The target is UPF0728 protein v1g117062 from Anthozoa.

Target sequence: MVKHKVTVMFGPYVSCGILQYKTARLEGLQELLLSDGHSVEFEKTEDRDDVELVVHGEIVFRCKIQDLQYGGDGKLDPTCHRALEAVQKAY

Starting nanobody, numbered sequentially along the chain: QVQLQESGGGLVQPGGSLRLSCAASGSIFSKLDLGWYRQAPGKQRELVAAIPTLGFPDYADSVKGRFTISRDNAKNTVYLQMNSLKPEDTAVYYCTADDERYDEEYWGQGTQVTVSS

Structure prediction before any mutation:
């Protein structure tokens, strides 16, 4: 399978009543992508709640950060698997 | 349970630098969002800098470009490098840690930073 450089763009979201950048929900996504052999970079955006995966300059997957589960390796997270599938289908 | 212990505060002249350190107890440090707050006399406590679990620091506008937060998960320590200090930076600085998974928040006892001639 082709290895990709995946840029995960993420926006701030309300956590405990405060709009802020947090990454606990991104850990499983990172681990699943790494386990499949991709490299992962993160980039902050101003787009509240958004998570976008970029491969070769194109967005291949979008979700809300709330769709992602806290922590883990992503193996039991259906959104992480949909994201991985989209990355695998990228050119 | 997480316990936080700040160090590195003190008296410094305007334009000077200080490095604050905060040591955390416990095995879950890498799962914590970390930050520094400060409170000047007669003022509300304010966020100075934050660094979530995967990095990507965020700063108050008043300190951006002068302060740098960093974390060392191997040493269970978060740092605040404070450069180009101004009298308005005088405050008690608090180390904080937050476990979003369980809505748990931890605070250190605070360390005094005084910027004066």
């Amino acid at each position: 399978m082709v290895k990709h450089k995946v840029t995960v763009m993420f926006g701030p979201y309300v956590s405990c009543g405060i709009l802020q950048y947090k990454t606990a929900r991104l850990e499983g996504l990172q681990e699943l992508l790494l386990s499949d052999g991709h490299s992962v970079e993160f980039e902050k955006t101003e787009d509240r709640d958004d998570v976008e995966l970029v491969v070769h300059g194109e967005i291949v997957f979008r979700c809300k950060i709330q769709d992602l589960q806290y922590g883990g390796d992503g193996k039991l997270d259906p959104t992480c698997h949909r994201a991985l599938e989209a990355v695998q289908k990228a050119y | 349970q997480v316990q936080l212990q700040e160090s590195g505060g003190g008296l410094v002249q305007p334009g000077g630098s200080l490095r604050l350190s905060c040591a955390a107890s416990g095995s879950i440090f890498s799962k914590l969002d970390l930050g520094w707050y400060r409170q000047a006399p007669g003022k509300q406590r304010e966020l100075v800098a934050a660094i979530p679990t995967l990095g990507f620091p965020d700063y108050a506008d008043s300190v951006k470009g002068r302060f740098t937060i960093s974390r060392d998960n191997a040493k269970n320590t978060v740092y605040l490098q404070m450069n180009s200090l101004k009298p308005e930076d005088t405050a008690v600085y608090y180390c904080t840690a937050d476990d979003e998974r369980y809505d748990e928040e931890y605070w250190g006892q605070g360390t005094q930073v005084t910027v004066s001639s």

All structures and effects on binding described here are computed predictions, and none has been measured in the laboratory.

## T53S in CDR2

What happens when T53S removes a methyl group from the binder? The variant is predicted to bind more weakly, so the starting design remains the parent sequence. Thr53 hydrogen-bonds to the target's Thr23 and Glu27. With serine, the complex cannot be modeled reliably, so any explanation is tentative, but the methyl may help orient the hydroxyl.

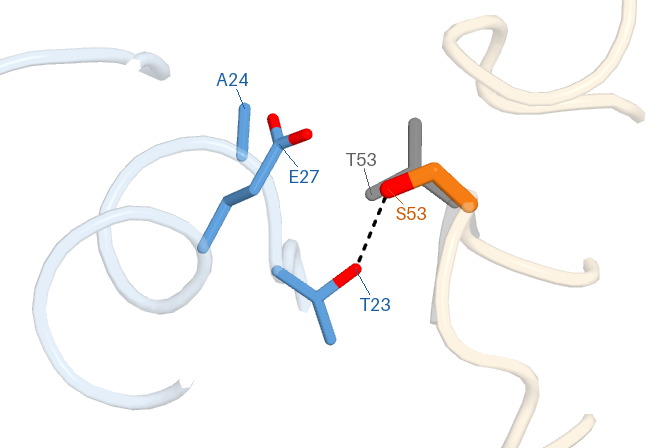
T53S near target Thr23, Ala24 and Glu27, with the old side chain gray, the new one orange and target residues blue. Dashes in these pictures mark polar contacts in a single prediction; the discussion ignores those that don't recur across predictions.

## E100Y in CDR3

How does the aromatic change E100Y fare? Predicted binding is weaker, and the change is dropped. Glu100 hydrogen-bonds to the target's Tyr13, Ser15 and Tyr70 and lies against Lys22. The variant has no dependable docked arrangement, though a bulky ring plausibly cannot reproduce the carboxylate's bonds.

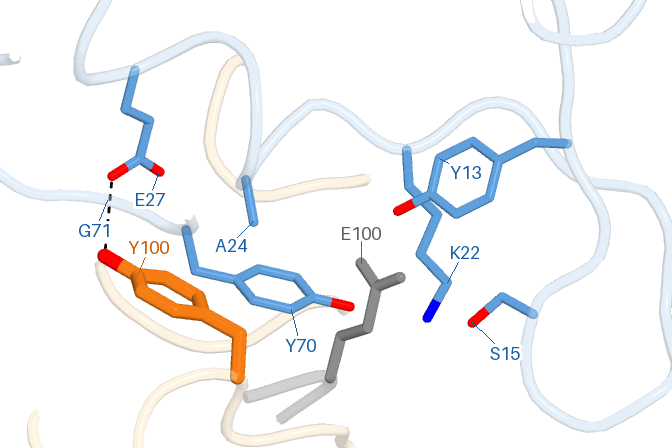
E100Y with target Tyr13, Ser15, Lys22 and Tyr70.

## F56I in CDR2

What does trading a ring for a branched chain, F56I, do? It is predicted to boost binding, and the variant becomes the parent sequence. Phe56 rests against the target's strand residues Phe42 and Lys44. Isoleucine keeps these contacts and also reaches Phe10, suggesting a better fit to this hydrophobic patch. The binder's Asp58 also gains contact with target Tyr21.

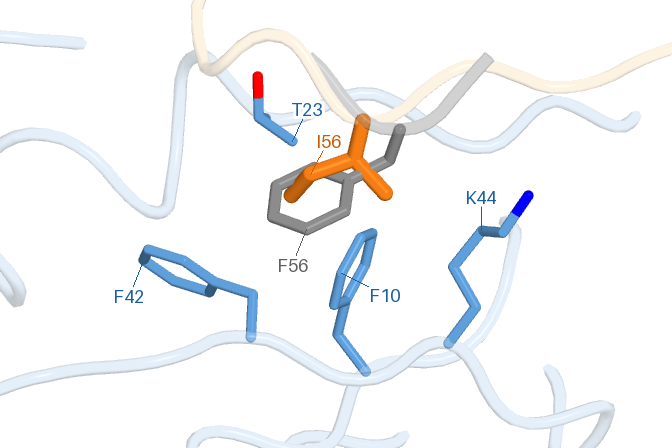
F56I with target Phe10, Phe42 and Lys44.

## I28S and A50H in CDR1 and CDR2

How do I28S and A50H perform together? The variant scores above the parent sequence, and both changes are carried forward. Binder position 28 has no lasting target contact with either side chain. Ala50 has none either, whereas His50 lies against the target's Gln20 and hydrogen-bonds to it. That is a plausible source of the gain, but neither change is tested alone.

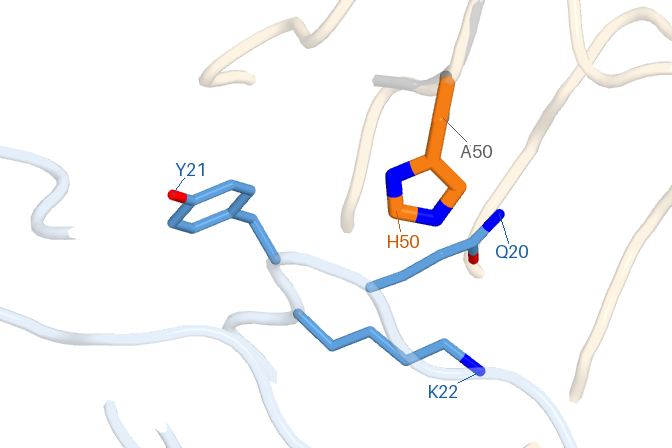
A50H with target Gln20, Tyr21 and Lys22.

## T53L in CDR2

What follows from the hydrophobic change T53L? The variant is predicted to bind far more weakly and is set aside. Leucine touches the target's Thr23, Ala24 and Glu27 but loses threonine's hydrogen bonds, including the one made by its backbone. Nonpolar contact appears to be a poor substitute where a target loop meets a helix and presents polar partners.

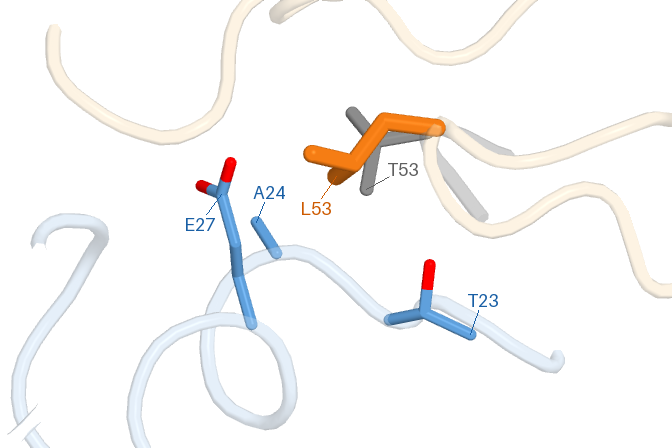
T53L with target Thr23, Ala24 and Glu27.

## D98L in CDR3

What is the effect of removing a charge with D98L? The change is predicted to be beneficial and joins the parent sequence. Asp98 touches the target's Cys16 and forms a salt bridge with Lys22. Leucine gives up the bridge but contacts both Cys16 and Ile18, and covering this nonpolar surface probably outweighs the loss. Elsewhere, binder Asp103 gains a hydrogen bond to the Cys16 backbone and Leu54 reaches target Gln30, while His50 loses its bond to target Gln20.

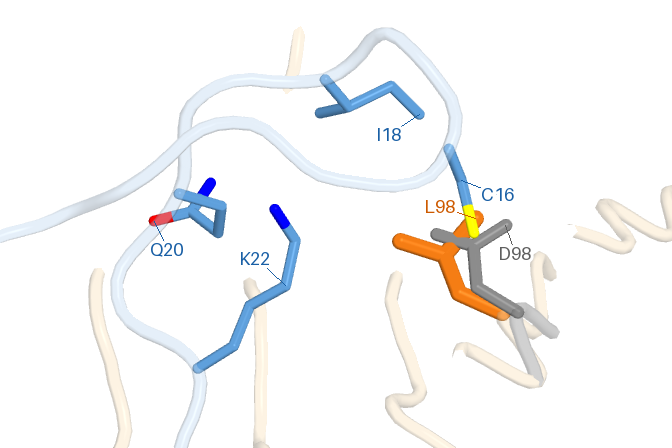
D98L with target Cys16, Ile18 and Lys22.

## P52Y and L54I in CDR2

What comes of combining P52Y with L54I? Predicted binding is much weaker, and neither change is kept. Pro52 sits against the target's Lys22 and Thr23, but tyrosine touches only Thr23. Ile54 retains leucine's nonpolar contacts but loses its backbone hydrogen bond to Thr23. The binder shifts, and His50 disengages from target Gln20 and Tyr21. Crowding by tyrosine could be responsible, although the two effects cannot be separated.

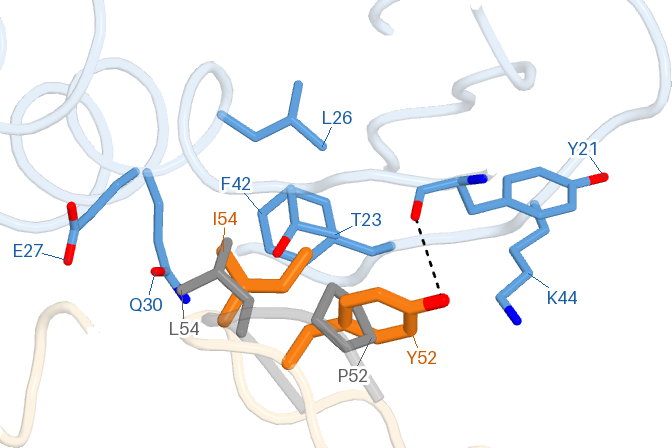
P52Y and L54I with target Tyr21, Thr23, Leu26, Glu27 and Phe42.

## H50R in CDR2

How does the longer, charged side chain of H50R fare? It is predicted to diminish binding sharply, so histidine stays. Arginine still touches the target's Gln20 but lacks the hydrogen bond that His50 now makes to the Tyr21 backbone. Binder Asp33 and Pro52 also lose contact with target Lys22, perhaps because arginine brings bulk and positive charge close to that lysine.

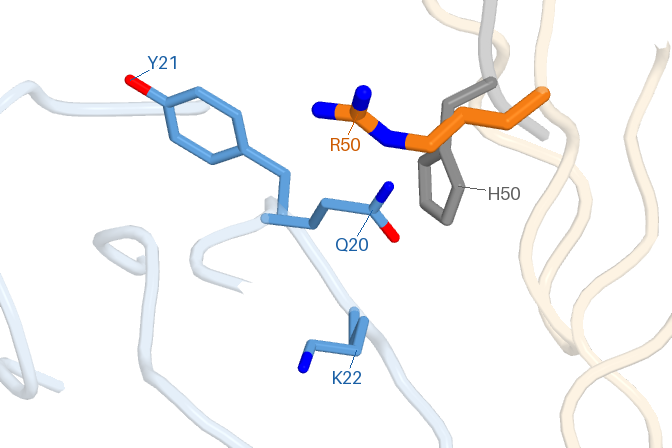
H50R with target Gln20, Tyr21 and Lys22.

## T53R in CDR2

What does a positive charge introduced by T53R do? The variant scores below the parent sequence and is discarded. Arginine keeps the backbone hydrogen bond to target Thr23, touches Ala24 and forms a salt bridge with Glu27. However, threonine's side-chain bond to Thr23 disappears, as does binder Leu54's contact with target Gln30. A flexible charge pair seems to be worth less here than a short, well-placed hydroxyl.

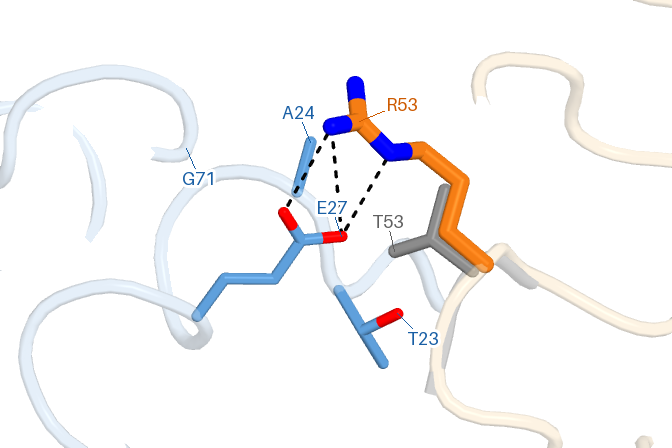
T53R with target Thr23, Ala24 and Glu27.

## P52A in CDR2

What happens when P52A removes the proline ring? The variant is predicted to bind more tightly and becomes the parent sequence. Alanine touches the same target residues, Lys22 and Thr23, while binder Asp58 gains contact with target Gln20 and Leu54 loses Gln30. These contacts do not clearly explain the gain; a smaller, less constrained residue may let the loop settle better.

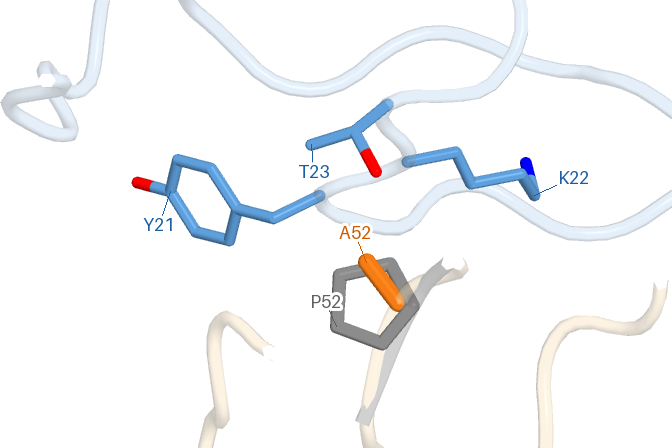
P52A with target Tyr21, Lys22 and Thr23.

## D33L in CDR1

How does replacing this aspartate through D33L turn out? The change is predicted to be strongly deleterious and is not retained. Both side chains touch the target's Lys22, but leucine cannot complement its charge, as aspartate does through a salt bridge in the starting design. Hydrogen bonds from binder His50 and Asp103 to the target backbone also vanish, suggesting a wider disturbance.

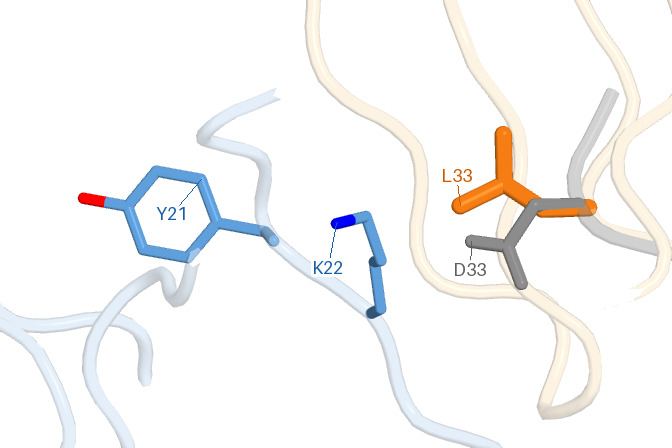
D33L with target Tyr21 and Lys22.

## L54T in CDR2

What results from the smaller, polar residue of L54T? Predicted binding is far weaker, so leucine stays. Leu54 spans the target's Thr23, helix residues Leu26 and Glu27, and strand residue Phe42. Threonine adds a hydrogen bond to Thr23 but reaches none of the others, and the binder's neighboring Thr53 loses some of its hydrogen bonds. This site seems to need hydrophobic reach.

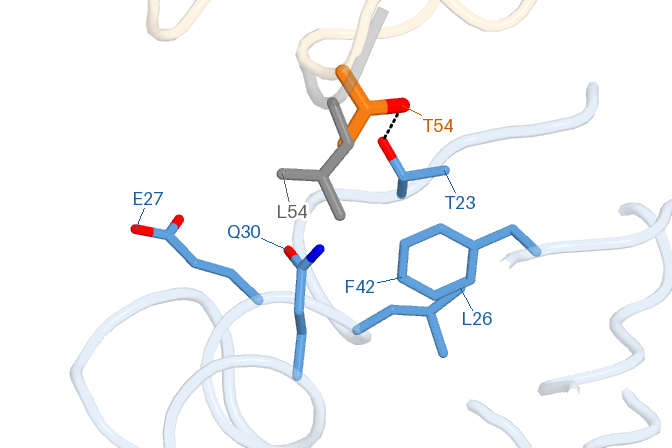
L54T with target Thr23, Leu26, Glu27 and Phe42.

## L98D in CDR3

What does restoring aspartate with L98D do in the current parent sequence? The variant is predicted to bind more weakly, and the reversal is dropped. Aspartate touches the target's Cys16 but not Ile18, and the earlier salt bridge to Lys22 does not return. Binder His50 and Asp103 also lose their bonds to the target backbone. This supports a preference for nonpolar contact here.

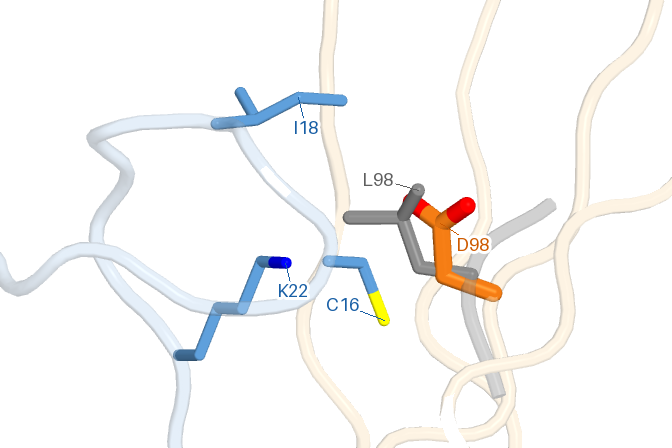
L98D with target Cys16, Ile18 and Lys22.

## E100W in CDR3

How does the large indole ring of E100W fare? The variant scores far below the parent sequence, which keeps glutamate. Tryptophan lies against the target's Ala24 and Tyr70, abandoning the hydrogen bonds to Tyr13 and Ser15. The salt bridge between binder Lys31 and target Glu27 also breaks. Together with the tyrosine variant, this suggests that the site suits a carboxylate better than an aromatic ring.

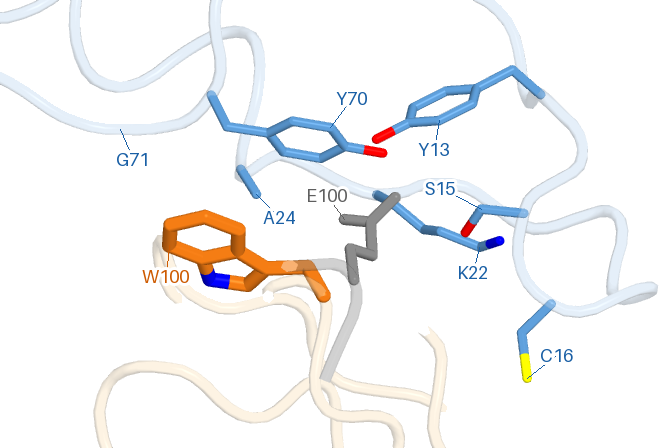
E100W with target Tyr13, Ser15, Lys22, Ala24 and Tyr70.

## L98A in CDR3

What is the effect of shortening the side chain with L98A? It is predicted to diminish binding, so leucine is retained. Alanine only grazes the target's Cys16 and misses Ile18, and binder Asp103 loses its bond to the Cys16 backbone. Being nonpolar is apparently not enough: the side chain also needs the length to cover this patch.

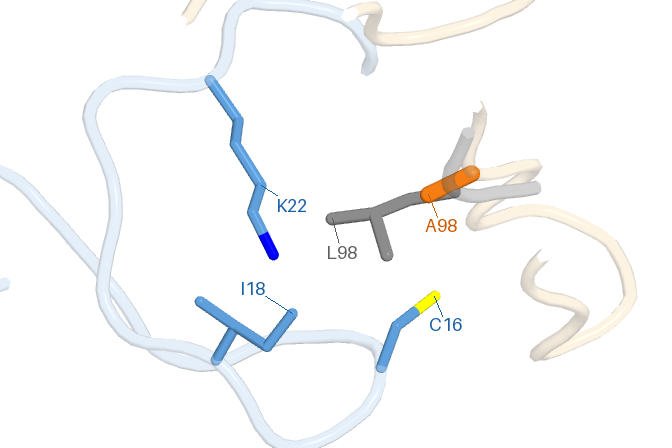
L98A with target Cys16, Ile18 and Lys22.

## A52N in CDR2

What follows when A52N introduces an amide? The change is predicted to be deleterious, and alanine stays. Asparagine hydrogen-bonds to the target's Thr23 and Tyr21 backbone but loses contact with Lys22. Meanwhile, binder His50 loses its own bond to Tyr21, and Thr53 loses those to target Ala24 and Glu27. The new bonds seem to come at the neighbors' expense.

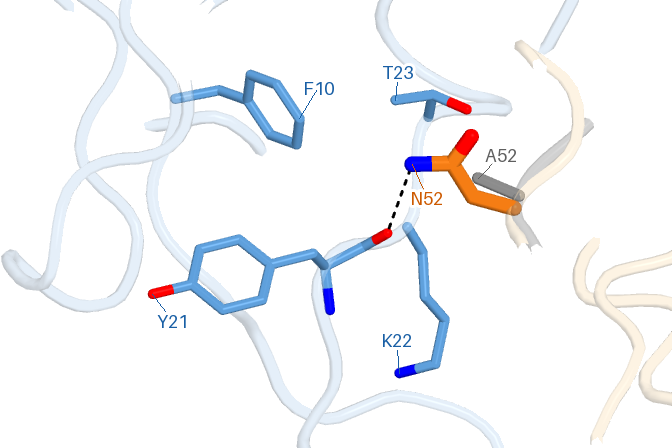
A52N with target Tyr21, Lys22 and Thr23.

## What the predictions favor

The best design carries I28S, A50H, P52A, F56I and D98L. It is predicted to bind much more tightly than the starting nanobody, and its interface is modeled with confidence.

Final sequence: QVQLQESGGGLVQPGGSLRLSCAASGSSFSKLDLGWYRQAPGKQRELVAHIATLGIPDYADSVKGRFTISRDNAKNTVYLQMNSLKPEDTAVYYCTALDERYDEEYWGQGTQVTVSS

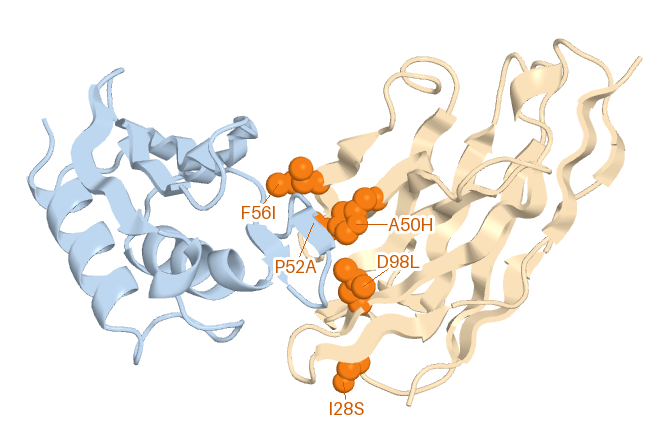
The final complex, with the target pale blue, the binder pale orange and side chains that differ from the start shown as orange spheres.

The predictions favor a binder whose CDR2 fits closely along the target's Gln20 to Glu27 stretch. That means histidine at binder position 50 to meet Gln20 and the Tyr21 backbone, a small residue at 52, and threonine at 53 to hydrogen-bond with Thr23, Ala24 and Glu27.

Aliphatic side chains of sufficient reach suit the nonpolar patches: Leu54 against target Leu26 and Phe42, Ile56 against Phe10 and Phe42, and Leu98 against Cys16 and Ile18. Acidic residues are favored at binder position 33, beside target Lys22, and at 100, bonding to Tyr13 and Ser15. Salt bridges from binder Lys31 to Glu27 and Asp58 to Lys44 complete the modeled interface, though neither binder position is varied.

The predictions argue against arginine at 50, larger residues at 52, serine, leucine or arginine at 53, leucine at 33, aromatic rings at 100, and short side chains at 54 or 98. A new hydrogen bond or salt bridge is not favored when it costs the contacts around it.